The starting design was a 68-residue minibinder whose two helices lay across an acylphosphatase from Pasteurellaceae, covering a glycine-rich loop, the helix after it and nearby strands. The structures and binding outcomes described here all came from computation, and none was measured.

Target sequence: MIAGKFQVYGRVQGVGFRYFTWRQAQKLGVYGTVRNCLDGSVEVIAQGTPEAVAQLSTWLHQGPPSANVERVLQSDIEVRDYPDFRVLHSWD

Starting binder: MSVEERILRLVRQHRKVDRAFEALLRKQRFSPAQRADMYRRFRAIRRAFDRRLDRLERRLMRELYGSR

A model of the two together, with the target as the first chain:
Amino acid sequence: MIAGKFQVYGRVQGVGFRYFTWRQAQKLGVYGTVRNCLDGSVEVIAQGTPEAVAQLSTWLHQGPPSANVERVLQSDIEVRDYPDFRVLHSWD
Amino acid sequence: MSVEERILRLVRQHRKVDRAFEALLRKQRFSPAQRADMYRRFRAIRRAFDRRLDRLERRLMRELYGSR
């Protein structure tokens, strides 16, 4: 198991990015979270096998059809206990 | 209709609106003031779609994972 953080920049909010990332995570067996950030980027936390995380990374560079992904910054993070993959929203 | 089907429908609708706006900007010349007004109006439309998506996504998470 490995874990990565992906900061996705571009026209990436308001295009269904969070929902489609969740769909990809279900398909690949990836755990973690996705959320919109105040700077207009999308943050993805992905934990899984190296192969699953790599496949999600490849998809994040493309994004859903309506998105225009300009840059993805990836960093390694510590493995944590993620029971599922969640779309996170503000304070609700 | 399921929450996921509602999400997909909304995303498709938003994509059509985005494409129409981009096409309009490509095909016509607008003054700086006209462009500013068009972007302001379009930003409002995008925010409304984003709020609707946010509500549907929250509902989907509740249905799949409950209150946690």

On the binder's first helix, Glu4, Ile7, Leu8 and Val11 gathered around the target's Tyr19 and Phe20, while Asp18 and Glu22 paired with target Arg11. The second helix offered Asp50, Asp54 and Glu57 to target Arg18, then Leu60, Met61, Leu64 and Tyr65 to target Trp22. Each step edited the template, meaning the best design up to that point.

## Step 1: Positions 4 and 8

Lysine in place of Glu4 and valine in place of Leu8 came out far behind in the prediction. Glu4 had hydrogen-bonded to target Tyr19, and Leu8 had rested against that ring and target Phe20. The variant found no reliable placement, so disruption of this aromatic patch was only a possible cause.

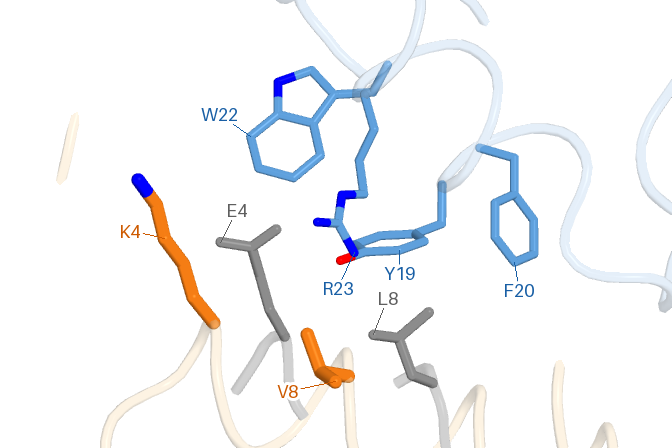
Lysine in place of Glu4 and valine in place of Leu8, with old side chains gray, new ones orange, and target Tyr19, Phe20, Trp22 and Arg23 blue. Dashes in these pictures mark polar contacts in a single prediction; the text goes by what most predictions agree on, which may be fewer bonds.

## Step 2: Positions 15 and 65

Histidine in place of both Arg15 and Tyr65 brought a predicted loss. His15 gained a hydrogen bond to target Ser66 but left target Pro65. Tyr65 had hydrogen-bonded to the target's Trp22 and Phe85 backbone while lying against Asp84 and Arg86. Histidine, probably too short to span that site, kept only the Arg86 contact.

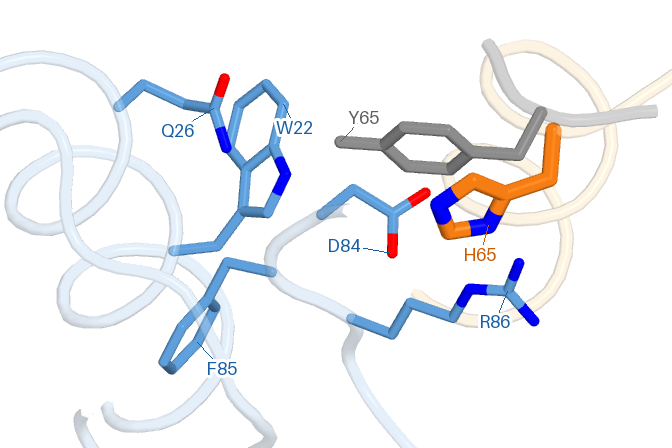
Histidine in place of Tyr65, near target Trp22, Phe85 and Arg86.

## Step 3: Positions 57, 65 and 68

Tryptophan in place of Glu57, arginine in place of Tyr65 and glutamine in place of Arg68 produced a large predicted loss. Trp57 reached the target's Tyr19 and Trp22 but gave up a salt bridge to Arg18 and a hydrogen bond to His89. Arg65 only grazed target Asp84, and Gln68 held nothing steadily. The new aromatic contacts apparently could not compensate.

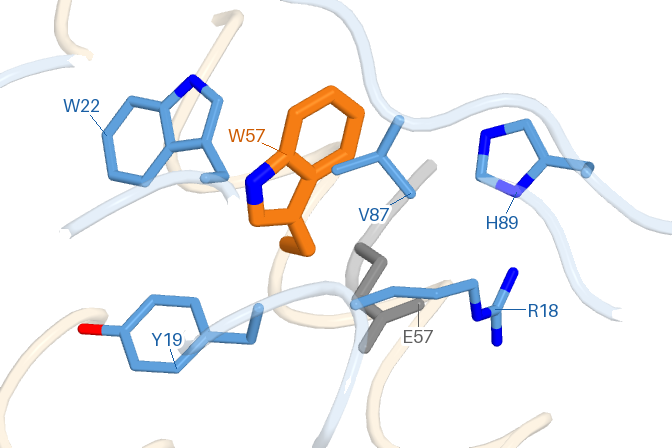
Tryptophan in place of Glu57, near target Arg18, Tyr19 and Trp22.

## Step 4: Positions 14, 50 and 57

With aspartate in place of His14, asparagine in place of Asp50 and valine in place of Glu57, the design fell far behind in the prediction. No dependable bound structure emerged. Two acidic partners of target Arg18 were gone, a plausible cause, though so was the histidine that had bonded to the target's Gly14 backbone.

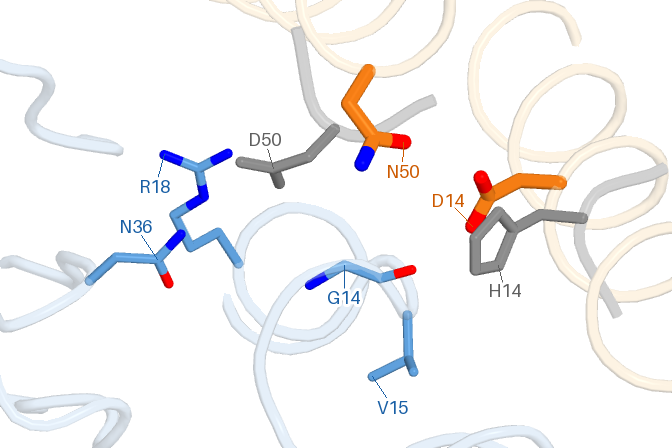
Asparagine in place of Asp50 and aspartate in place of His14, overlaid on the template's pose near target Gly14 and Arg18.

## Step 5: Positions 61 and 68

Isoleucine in place of Met61 and valine in place of Arg68 gave a large predicted loss. Both positions lost touch with target Arg86, and the binder shifted, breaking links to the target's Gly14 and Arg11. Branched isoleucine may have fitted less easily beside target Trp22 than flexible methionine.

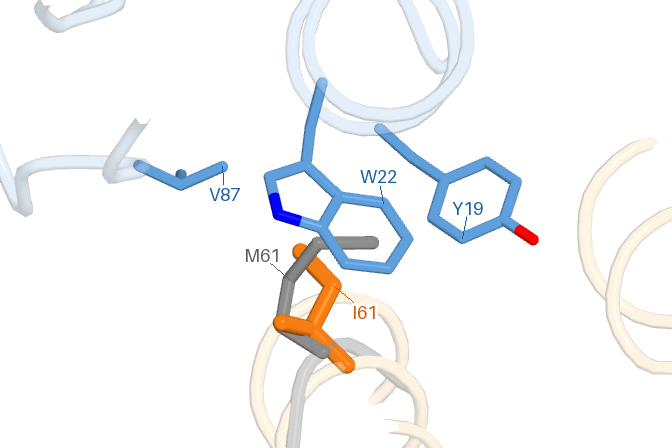
Isoleucine in place of Met61 near target Tyr19, Trp22 and Val87, with the old binder overlaid on the new pose.

## Step 6: Positions 14 and 53

Asparagine in place of His14 and phenylalanine in place of Leu53 came out ahead in the prediction. Asn14 preserved the hydrogen bond to the target's Gly14 backbone. Where Leu53 had met only that glycine, Phe53 spread across target Gly14, Val15 and Gly16. Glycines leave the backbone exposed, which probably suited a flat ring, although neither edit was tested alone. Both entered the template.

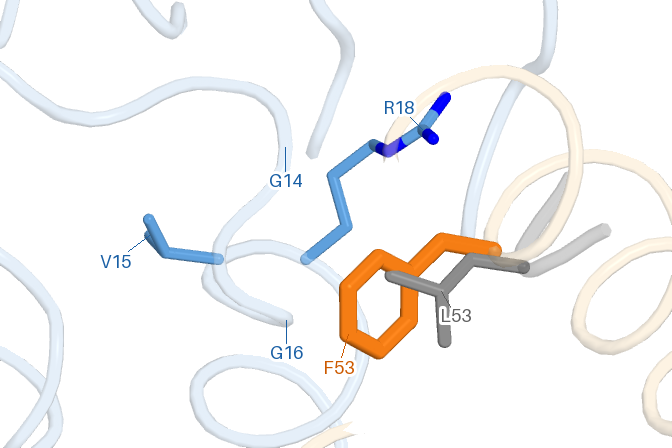
Phenylalanine in place of Leu53, beside target Gly14, Val15 and Gly16.

## Step 7: Positions 18, 46 and 54

Alanine in place of both Asp18 and Asp54, with aspartate in place of Arg46, led to a large predicted loss. The alanines removed acids that had paired with target Arg11 and Arg18. Aspartate might have suited Arg11 by charge, but position 46 had also lain against target Gly14 and Val15, where burying an acid could be costly. The variant's placement was too uncertain to tell.

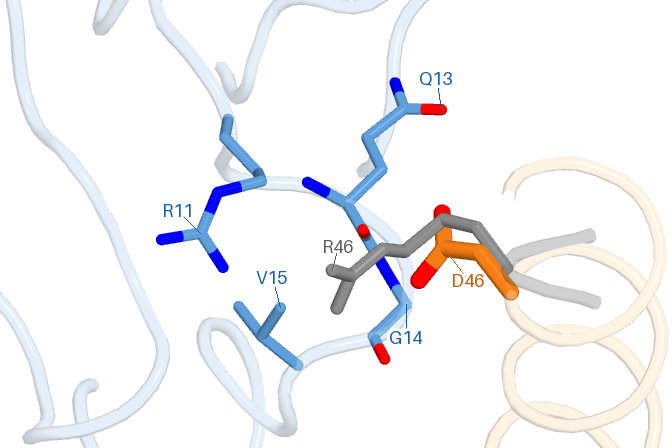
Aspartate in place of Arg46, overlaid on the template's pose near target Arg11 and Val15.

## Step 8: Positions 4 and 18

Isoleucine in place of Glu4 and tryptophan in place of Asp18 finished far behind the template in the prediction. Ile4 still touched target Tyr19 and Trp18 still touched target Arg11, but the hydrogen bond and salt bridge were gone. Simple contact seemed a poor substitute for at least one of those polar links.

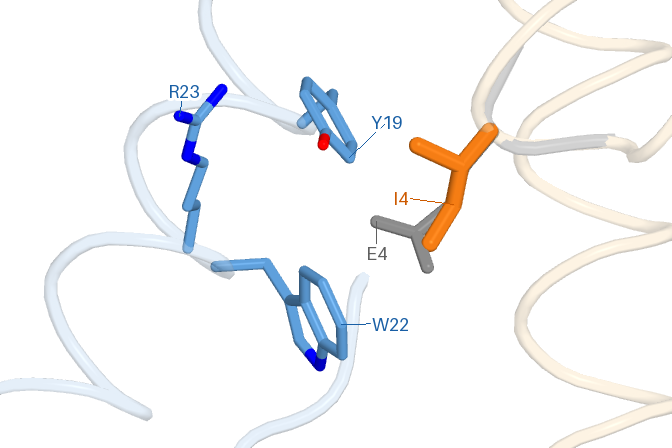
Isoleucine in place of Glu4, near target Tyr19, Trp22 and Arg23.

## Step 9: Positions 60 and 65

Tryptophan in place of both Leu60 and Tyr65 caused a large predicted loss. Leu60 had nestled against target Tyr19 and Trp22, whereas Trp60 made no lasting contact. Trp65 met target Trp22 and Val87 but lacked tyrosine's hydrogen bonds. The bigger rings probably did not fit the space their predecessors had used.

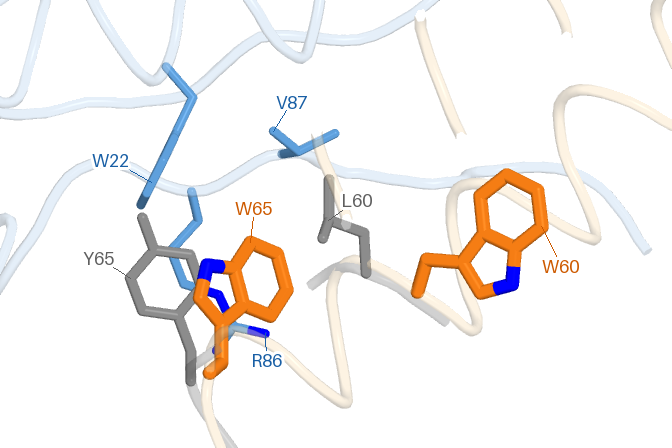
Tryptophan in place of Leu60 and Tyr65 near target Trp22, Arg86 and Val87, with the old binder overlaid on the new pose.

## Step 10: Positions 4 and 58

Leucine in place of Glu4 and asparagine in place of Arg58 left the design far behind in the prediction. It could not be placed with confidence. Leucine could not supply Glu4's hydrogen bond to target Tyr19, and asparagine may have been too short to reach target His89 as arginine had.

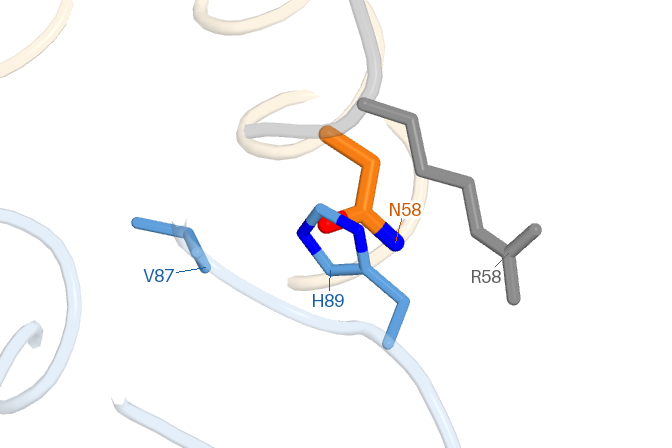
Asparagine in place of Arg58, overlaid on the template's pose near target Val87 and His89.

## Step 11: Positions 53 and 65

Leucine in place of Phe53 and phenylalanine in place of Tyr65 resulted in a large predicted loss. The return to leucine uncovered target Val15 and Gly16. Phe65 stayed against the target's Asp84 and Arg86 but, lacking a hydroxyl, bonded to neither Trp22 nor the Phe85 backbone. Either edit could have contributed.

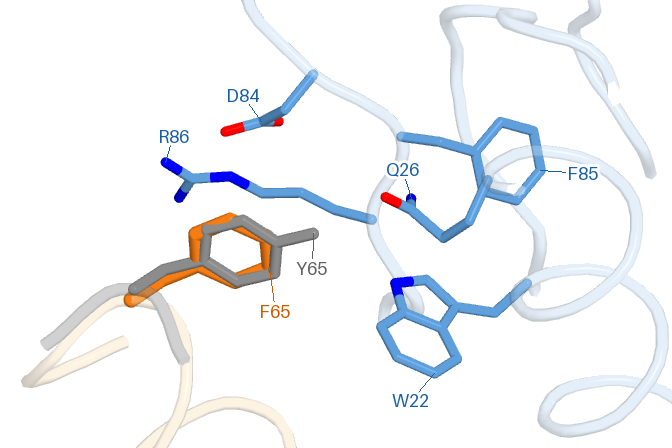
Phenylalanine in place of Tyr65, near target Trp22, Asp84, Phe85 and Arg86.

## Step 12: Positions 18, 22 and 46

Serine in place of Asp18, glutamine in place of Glu22 and phenylalanine in place of Arg46 came out far behind in the prediction. Both salt bridges to target Arg11 disappeared, and Phe46 merely brushed target Gly14. Leaving that arginine without an acidic partner was a likely cost.

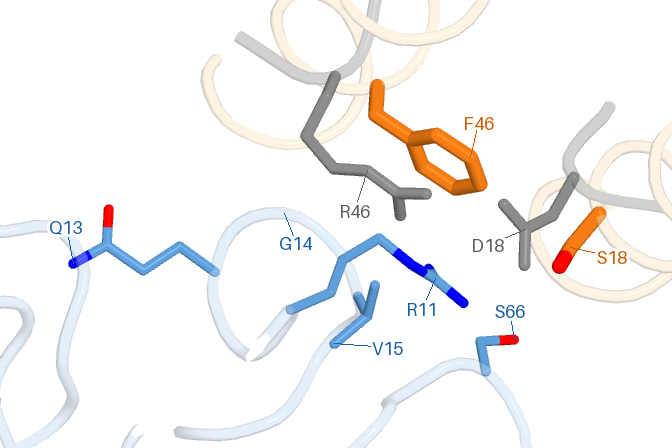
Phenylalanine in place of Arg46 and serine in place of Asp18, near target Arg11, Gly14 and Ser66.

## Step 13: Positions 4, 49 and 65

Leucine in place of both Glu4 and Tyr65, plus glutamine in place of Phe49, meant a large predicted loss. No trustworthy pose remained. The leucines could not reproduce the hydrogen bonds to target Tyr19, Trp22 and Phe85. Phe49 had hardly met the target, though it may have supported the binder's own fold.

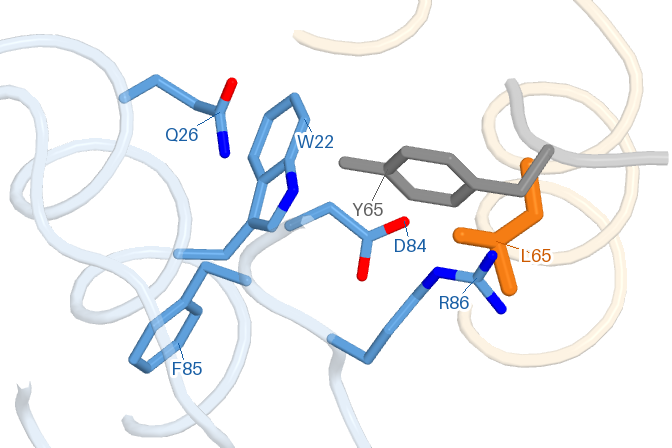
Leucine in place of Tyr65, overlaid on the template's pose near target Trp22 and Phe85.

## Step 14: Positions 54 and 65

With arginine in place of Asp54 and aspartate in place of Tyr65, the variant landed far behind in the prediction. Its position on the target was unresolved. In the template's pose, Arg54 would have faced target Arg18 and Asp65 would have neared target Asp84, suggesting repulsion at both sites.

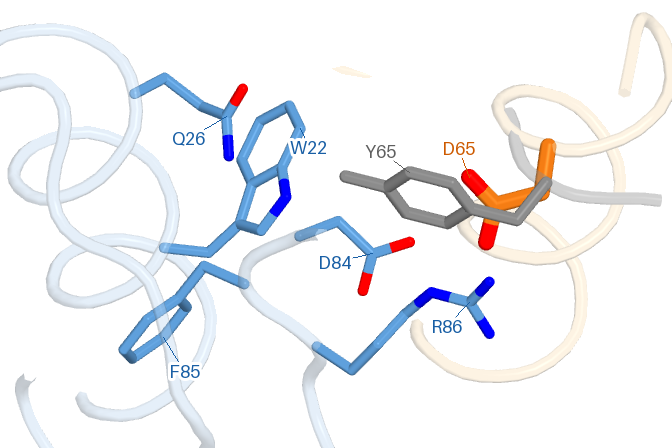
Aspartate in place of Tyr65, overlaid on the template's pose near target Trp22 and Asp84.

## Step 15: Positions 18, 42 and 46

Valine in place of Asp18, arginine in place of Phe42 and leucine in place of Arg46 delivered a predicted gain. Leu46 lay against target Arg11 and Val15 without the old positive charge. Val18 traded its salt bridge for contact with target Ser66, while binder Glu22 still paired with Arg11.

Leucine's nonpolar fit may have helped, but Arg42 put a new positive charge near target Arg11, so the contacts explained the gain only partly. All three edits joined the template.

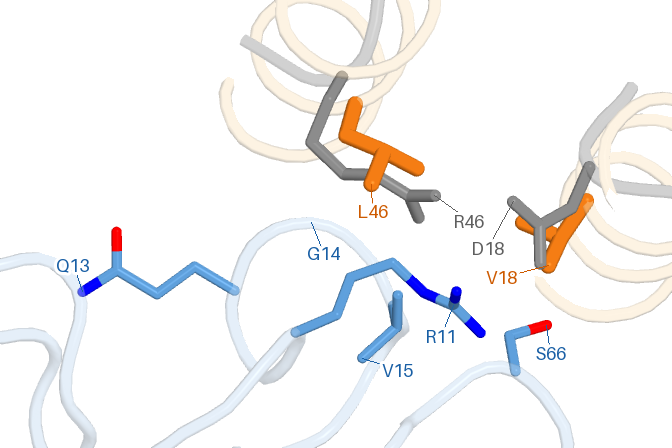
Leucine in place of Arg46 and valine in place of Asp18, near target Arg11, Val15 and Ser66.

## Step 16: Positions 42 and 54

Glutamate in place of Arg42 and serine in place of Asp54 moved the design ahead in the prediction. Glu42 turned a meeting of like charges into a salt bridge with target Arg11, the likeliest source of the gain, though it was not isolated. Ser54 swapped a salt bridge for a hydrogen bond to target Arg18, which still had binder Asp50 and Glu57 as partners. The template took both edits.

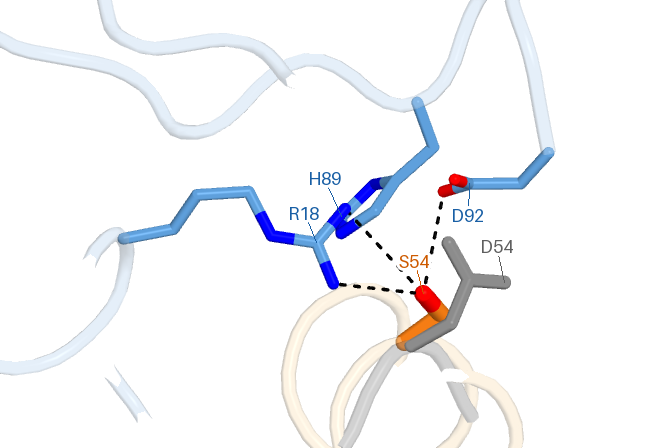
Serine in place of Asp54, near target Arg18, His89 and Asp92.

## Step 17: Positions 13 and 64

Glutamate in place of the binder's Gln13 and valine in place of Leu64 came out about level in the prediction. Position 13 had no stable contact with the target either way, and the smaller valine still reached target Trp22. The template stayed unchanged.

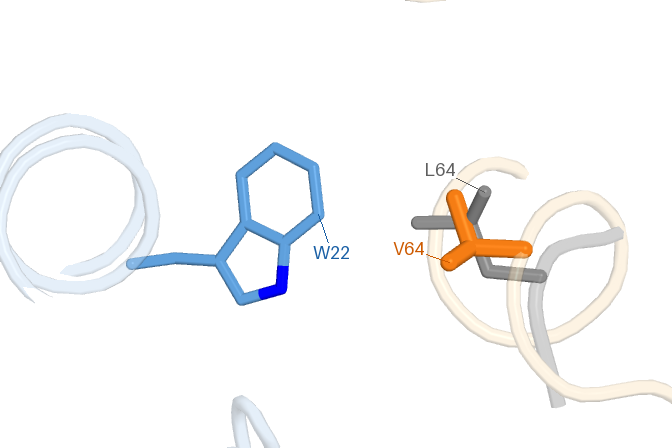
Valine in place of Leu64, beside target Trp22.

## The resulting design

The best design was the template from step 16, which came out far ahead of the start in the prediction and had a confidently modelled interface. It carried Asn14, Val18, Glu42, Leu46, Phe53 and Ser54.

Final binder: MSVEERILRLVRQNRKVVRAFEALLRKQRFSPAQRADMYRRERAILRAFDRRFSRLERRLMRELYGSR

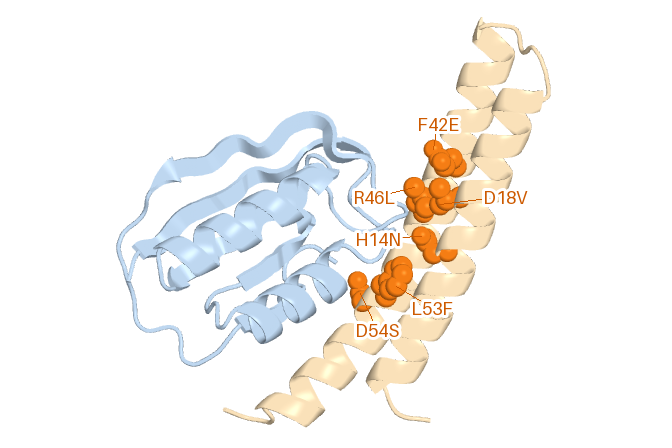
The final complex, with the target pale blue, the binder pale orange and side chains that differ from the start as orange spheres.

## What this target wanted

Because edits came in groups, the preferences at single positions remained inferences. The predictions favored acids around two target arginines: binder Glu22 and Glu42 for Arg11, and binder Asp50 and Glu57 for Arg18. The acids at binder positions 18 and 54 could be replaced in some combinations. Over the target's loop from Gly14 to Gly16, the favored binder had a flat aromatic ring at 53, a leucine at 46 and a hydrogen-bond donor at 14.

Around target Tyr19, Phe20 and Trp22, the predictions favored keeping medium-sized nonpolar side chains at binder positions 7, 8, 11, 60, 61 and 64, flanked by the hydrogen bonds of Glu4 and Tyr65. Every variant that replaced either of those two fell behind. The predictions also argued against tryptophans at the positions tried, and against stripping either target arginine of most or all of its acidic partners.